Interviewer: The target is a BRCT domain of Xenopus laevis DNA topoisomerase 2-binding protein 1-A: YLCPIFRGCTICVTGLSSLDRKEVQRLTALHGGEYTGQLKMNESTHLIVQEAKGQKYECARKWNVHCISVQWFFDSIEKGFCQDETMYKI

The starting design is a 92-residue minibinder: GNSSSLSVEIFRDKKGNTVFVFREIKNGKKTVLIITAPKSKKKYRLVANFEVKGKPRRMSLDVPASFSLEQLSMQALASYFDVKEKIEELRN

Modelled complex:
Amino acid sequence: YLCPIFRGCTICVTGLSSLDRKEVQRLTALHGGEYTGQLKMNESTHLIVQEAKGQKYECARKWNVHCISVQWFFDSIEKGFCQDETMYKI
Amino acid sequence: GNSSSLSVEIFRDKKGNTVFVFREIKNGKKTVLIITAPKSKKKYRLVANFEVKGKPRRMSLDVPASFSLEQLSMQALASYFDVKEKIEELRN
Repeated sequence: YLCPIFRGCTICVTGLSSLDRKEVQRLTALHGGEYTGQLKMNESTHLIVQEAKGQKYECARKWNVHCISVQWFFDSIEKGFCQDETMYKI
Repeated sequence: GNSSSLSVEIFRDKKGNTVFVFREIKNGKKTVLIITAPKSKKKYRLVANFEVKGKPRRMSLDVPASFSLEQLSMQALASYFDVKEKIEELRN
């Protein structure tokens, strides 16, 4: 059996357009992950950001949350498995 | 140039709940946001009530009751910025 792409991932976004945010939310659920509208200590695993700045980014960095580009998300879907976050680090 | 400051005051209300009062000055504008954290046996519920365009809004987030004050404070700070992002979204 194949695991859902985002199994074990709790994904939050910041700095994305409302359209991009809605699409990430939909696709996260479709591929077995959890989407949260708020960054949660000890629960969030990934923060999708466009720039390495901002207060949510700094909180995520302090909490060892993966701060990655949106390309990590879409590449993982395209390839059918969760990509290495270090290759997409913001 | 741009100037900004953010301070937080932490106290307990009459019911014993932890309360975070965030005061920000950014480019001469002052804002105050209060996040309360009532505790039950299993969780804290962080609650922010605010207003956008004359309409009341509410955001909440549950975290485990095992959170220390430090963890609760760090979460409240992150939640403050989630509220700010929501306010900007609702104004646009």

Where do they meet?

Designer: The binder's first helix and fifth strand meet the target's Q38–M41 loop. That helix also reaches the target's hydrophobic C59 and W63 and positively charged R21 and K56. Every structure and outcome here is computed, not measured.

Interviewer: Would S60N+E70D+M74E hurt how the binder sticks?

Designer: On the strand, S60 makes a backbone hydrogen bond to target Q38. On the helix, E70 has no steady contact and M74 rests against target M41 and W63. This candidate is predicted to help, and becomes the baseline. N60 keeps the bond and D70 stays free. E74 keeps the packing, adding a salt bridge to target K62 and a hydrogen bond to W63. That may explain the gain, though three mutations arrive together.

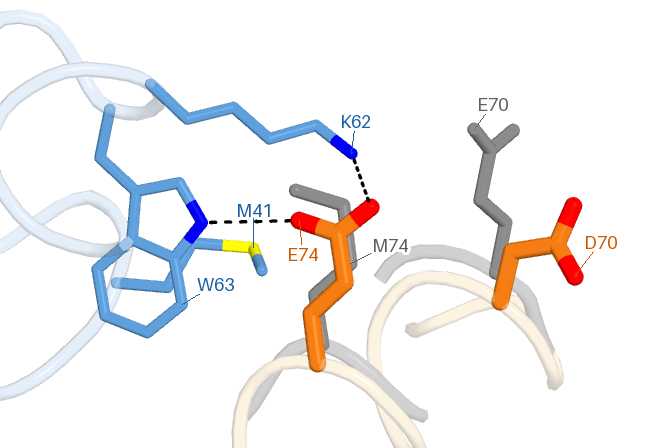
M74E and E70D with target M41, K62 and W63, showing old side chains in gray, new in orange and target residues in blue. These views use one predicted model apiece and draw its polar contacts as dashes; the text goes by what most predictions agree on, which may be fewer bonds.

Interviewer: Briefly: D62A+F67L+E85M and binding?

Designer: Strand residue D62 has a backbone bond to target K40, and loop residue F67 touches target M41. Helical E85 hydrogen-bonds to target T14 and pairs with R21 and K56. Predicted binding is badly impaired, with no reliable bound arrangement. Losing E85's charge could matter, but no mutation is isolated.

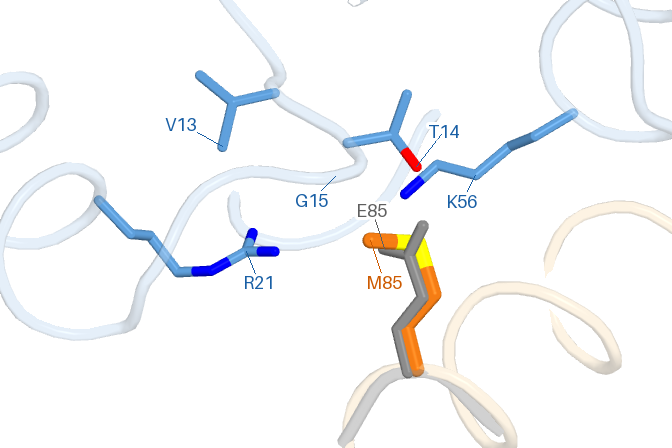
E85M overlaid on the baseline pose, near target T14, R21 and K56.

Interviewer: In what direction, if any, would N60S+D62E+E74M move binding?

Designer: N60 and D62 make backbone bonds to target Q38 and K40, while E74 engages target M41, K62 and W63. The prediction points downward. The backbone bonds survive, but M74 touches only M41, making it the likeliest cause.

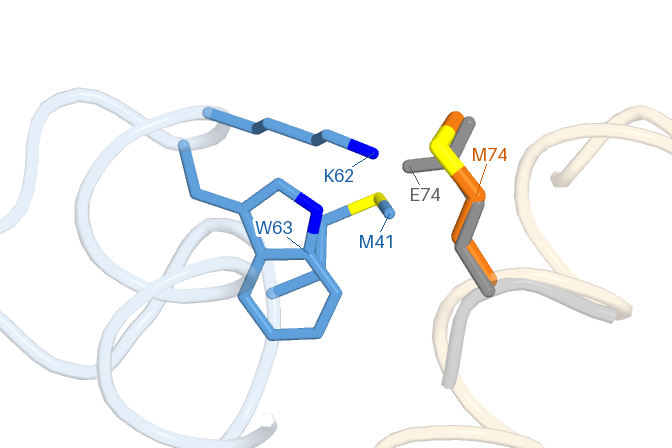
E74M with target M41, K62 and W63.

Interviewer: Does D82Y cost us anything?

Designer: Helical D82 lies against target Q38, hydrogen-bonds to L39's backbone and forms a salt bridge with K56. The predicted cost is large, and no convincing complex emerges. A bulky, neutral tyrosine probably cannot replace that compact acid.

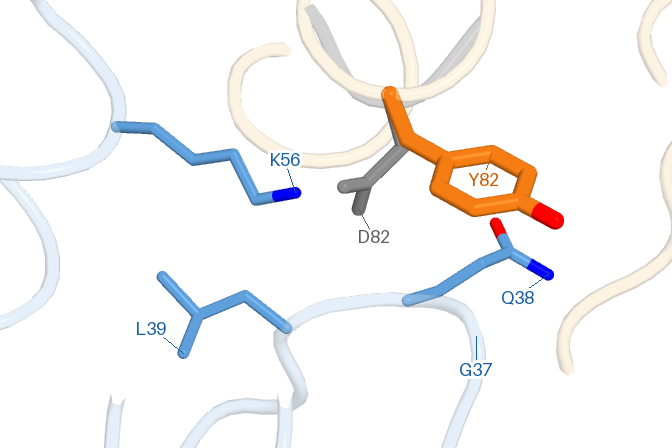
D82Y overlaid on the baseline pose, near target Q38, L39 and K56.

Interviewer: I'm thinking about N60S alone. Worth it?

Designer: N60 has that backbone bond to target Q38. No real change in binding is expected, so the baseline stays. Serine makes the same bond, which presumably depends little on the side chain.

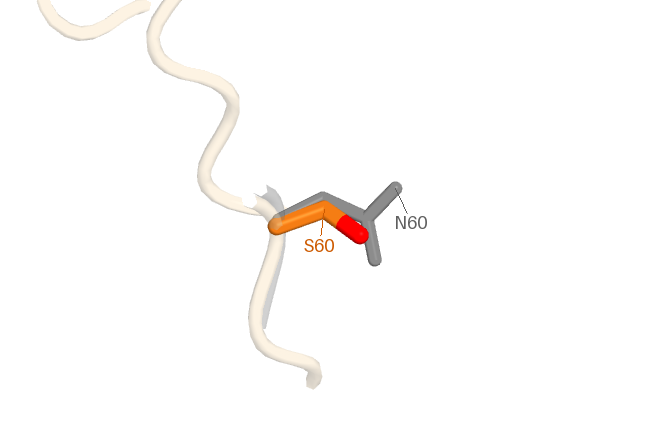
N60S, with no target residue close enough to draw.

Interviewer: Is E74M alone something I'd regret ordering?

Designer: E74 touches target M41 and bonds with K62 and W63. You probably would, as predicted binding worsens. M74 keeps only M41, although binder E85 gains a bond to target G15's backbone. This suggests that an acid suits the neighboring lysine and tryptophan better than a purely hydrophobic chain.

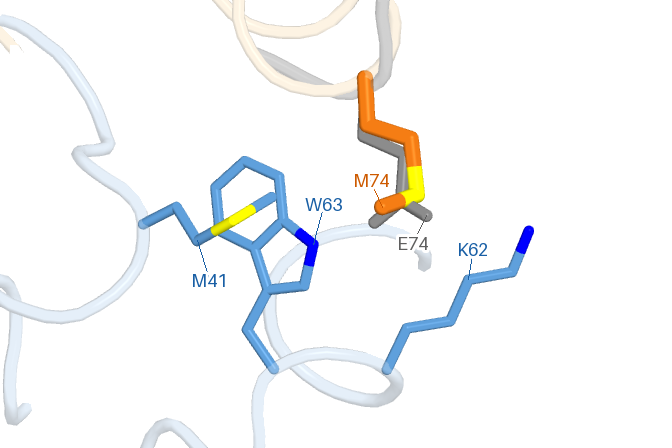
E74M beside target M41, K62 and W63.

Interviewer: Would A78V hurt binding?

Designer: Helical A78 sits against target C59 and W63. No, valine is predicted to help, and joins the baseline. It keeps those contacts and reaches target L39, probably filling hydrophobic space that alanine leaves empty.

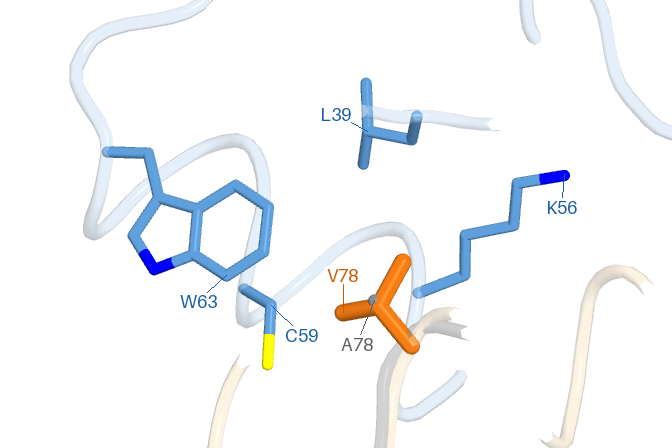
A78V among target L39, C59 and W63.

Interviewer: Briefly: E74D and binding?

Designer: E74 still touches target M41 and bonds with K62 and W63. The mutation impairs predicted binding. D74 keeps the salt bridge and touches W63, but loses the hydrogen bond and M41, while binder N60 loses its bond to target Q38. Reach apparently matters alongside charge.

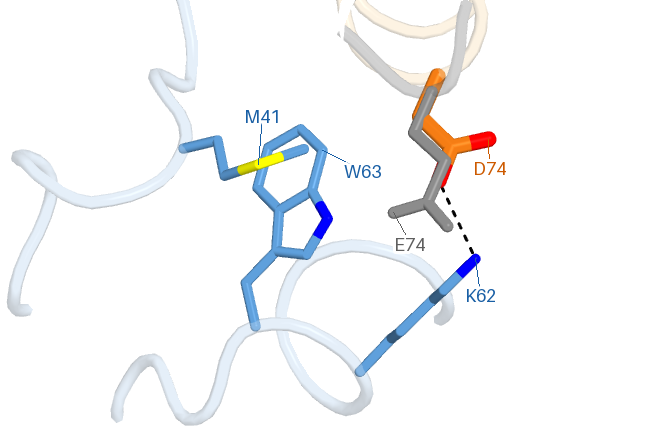
E74D with target M41, K62 and W63.

Interviewer: Which way, if any, would K29G move binding?

Designer: K29, on the third strand, has no lasting target contact. Predicted binding goes sharply downward. G29 has none either, but the binder shifts and N60 loses its bond to target Q38. Flexible glycine may loosen the sheet that supports the interface.

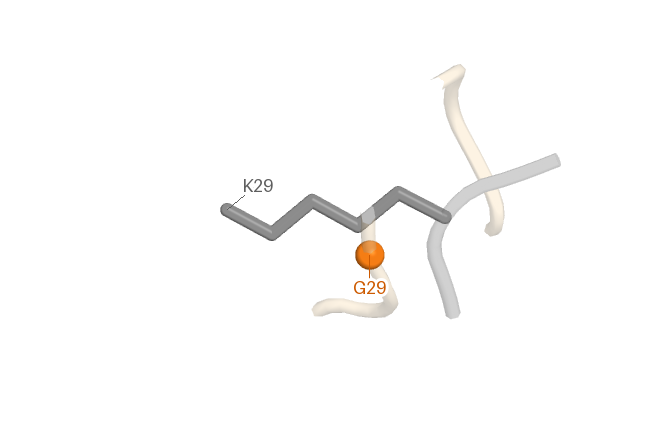
K29G, with the old binder overlaid on the new pose and no target residue close enough to draw.

Interviewer: Does S79N cost us any binding?

Designer: Helical S79 only grazes target Q38. No, it gains predicted binding, and is carried forward. N79 brushes target Q38 and L39, while binder N60 loses its Q38 bond and E74 leaves target M41. These contacts don't explain the gain.

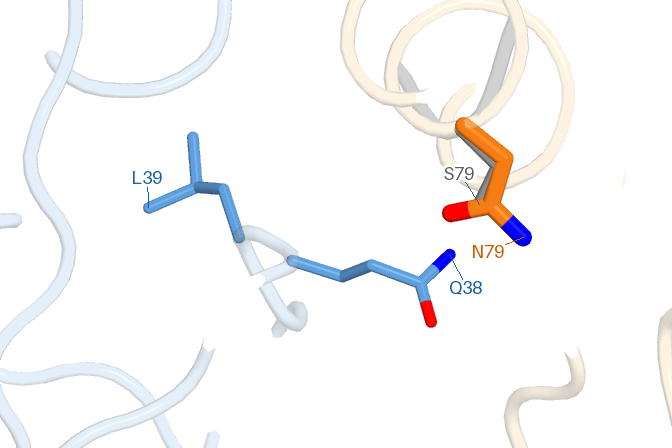
S79N near target Q38 and L39.

Interviewer: Is D82S worth trying?

Designer: D82 touches target Q38, bonds to L39's backbone and pairs with K56. Probably not: binding is predicted to fall steeply, leaving no trustworthy pose. With small serine and large tyrosine both faring badly, the missing carboxylate is a likelier explanation than bulk alone.

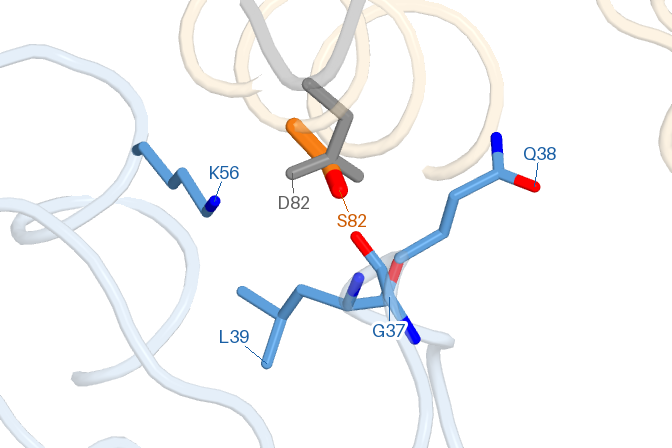
D82S overlaid on the baseline pose, near target Q38, L39 and K56.

Interviewer: Would I regret ordering M59V+V78N+E85R?

Designer: Strand residue M59 touches target Q38, V78 fills the hydrophobic patch, and E85 engages target T14, R21 and K56. Probably, since predicted binding is far worse and the binder cannot be placed reliably. Polar asparagine in that patch and arginine beside positive charges both look unfavorable, but their effects can't be separated.

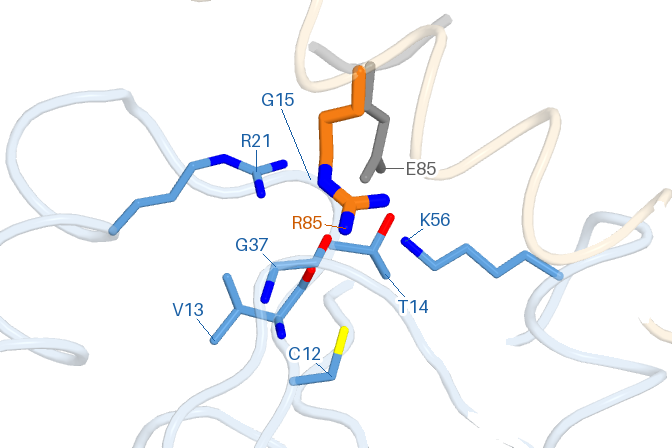
E85R overlaid on the baseline pose, near target T14, R21 and K56.

Interviewer: Would F67V hurt how it sticks?

Designer: F67 reaches from its loop to target M41. Yes, it's predicted to hurt badly. V67 makes no steady contact, binder L61 leaves target Q38, and D62 loses its bond to target K40. The large ring may help seat the neighboring strand.

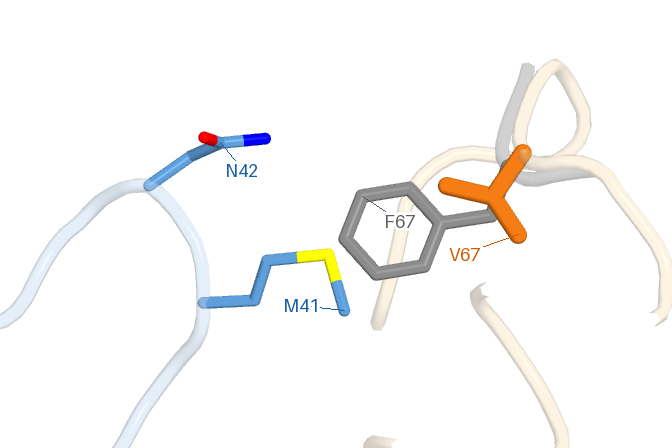
F67V with target M41 and N42.

Interviewer: In brief, K43S+P56K+V78A?

Designer: Strand residues K43 and P56 have no steady target contacts, while V78 meets target L39, C59 and W63. Modelled binding is greatly impaired. A78 retains only W63 and binder L61 leaves target Q38, though E74 and D82 regain packing against target M41 and K56, respectively. The smaller side chain probably contributes, but the strand mutations may too.

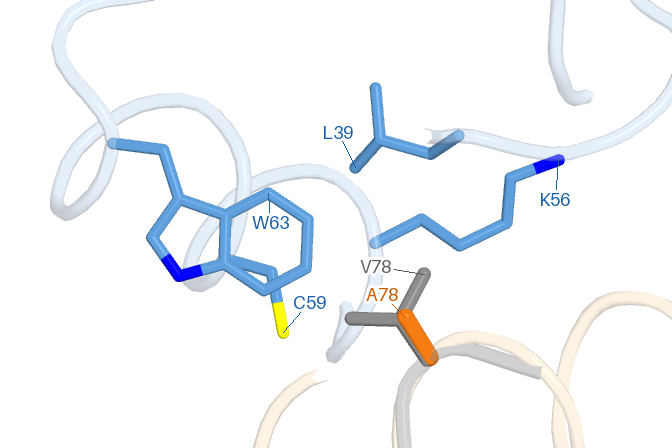
V78A among target L39, C59 and W63.

Interviewer: In what direction, if any, would L77Q move binding?

Designer: Helical L77 just brushes target Q55. The prediction is steeply downward. Q77 gains a hydrogen bond to Q55, but binder E85 loses its salt bridge to target R21. Leucine may help position the helix, a role the new bond apparently cannot replace.

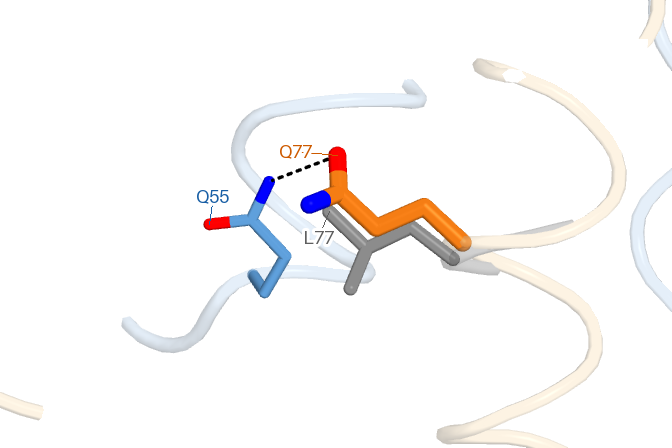
L77Q beside target Q55.

Interviewer: Does N60S+E74M+V78A cost us anything?

Designer: N60 now only grazes target Q38, E74 bonds with target K62 and W63, and V78 occupies the hydrophobic patch. Yes, much predicted binding is lost, with no dependable pose. The earlier single mutations point toward positions 74 and 78 rather than 60.

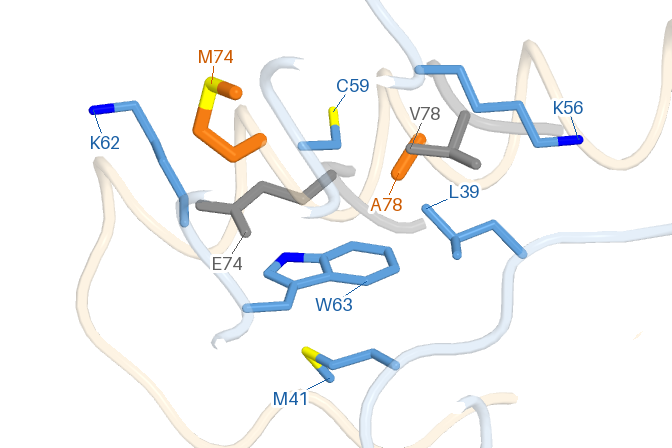
E74M and V78A with target L39, M41, C59, K62 and W63.

Interviewer: Which candidate comes out best overall?

Designer: The one carrying S60N+E70D+M74E+A78V+S79N, with a confidently modelled interface and far better predicted binding than the start: GNSSSLSVEIFRDKKGNTVFVFREIKNGKKTVLIITAPKSKKKYRLVANFEVKGKPRRMNLDVPASFSLDQLSEQALVNYFDVKEKIEELRN

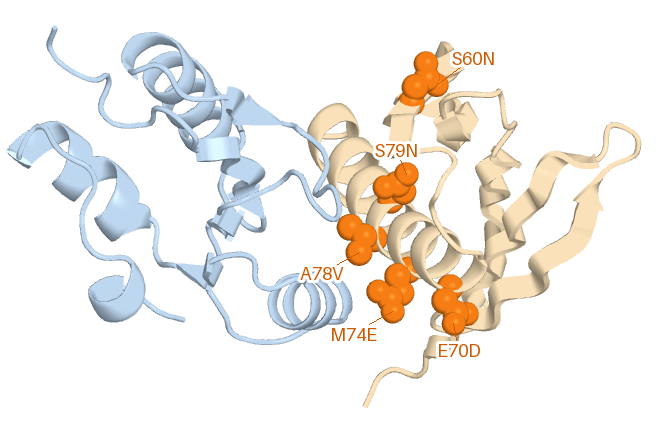
The final complex, with the target pale blue, the binder pale orange and side chains that differ from the start as orange spheres.

Interviewer: What does this target want from a binder?

Designer: The predictions favor a helix with acids around a hydrophobic center. Binder E74 reaches target K62 and W63, D82 meets target K56 and L39's backbone, and E85 engages target T14, R21 and K56, though it is never mutated alone. Between them, valine suits position 78 better than alanine. Asparagine is favored at 79 for unclear reasons, and phenylalanine at 67 against target M41.

They argue against shortening or neutralizing binder E74, removing the acid at 82, or shrinking 67 or 78. They also disfavor glycine at 29 and glutamine at 77, where residues with little target contact may hold the interface in place.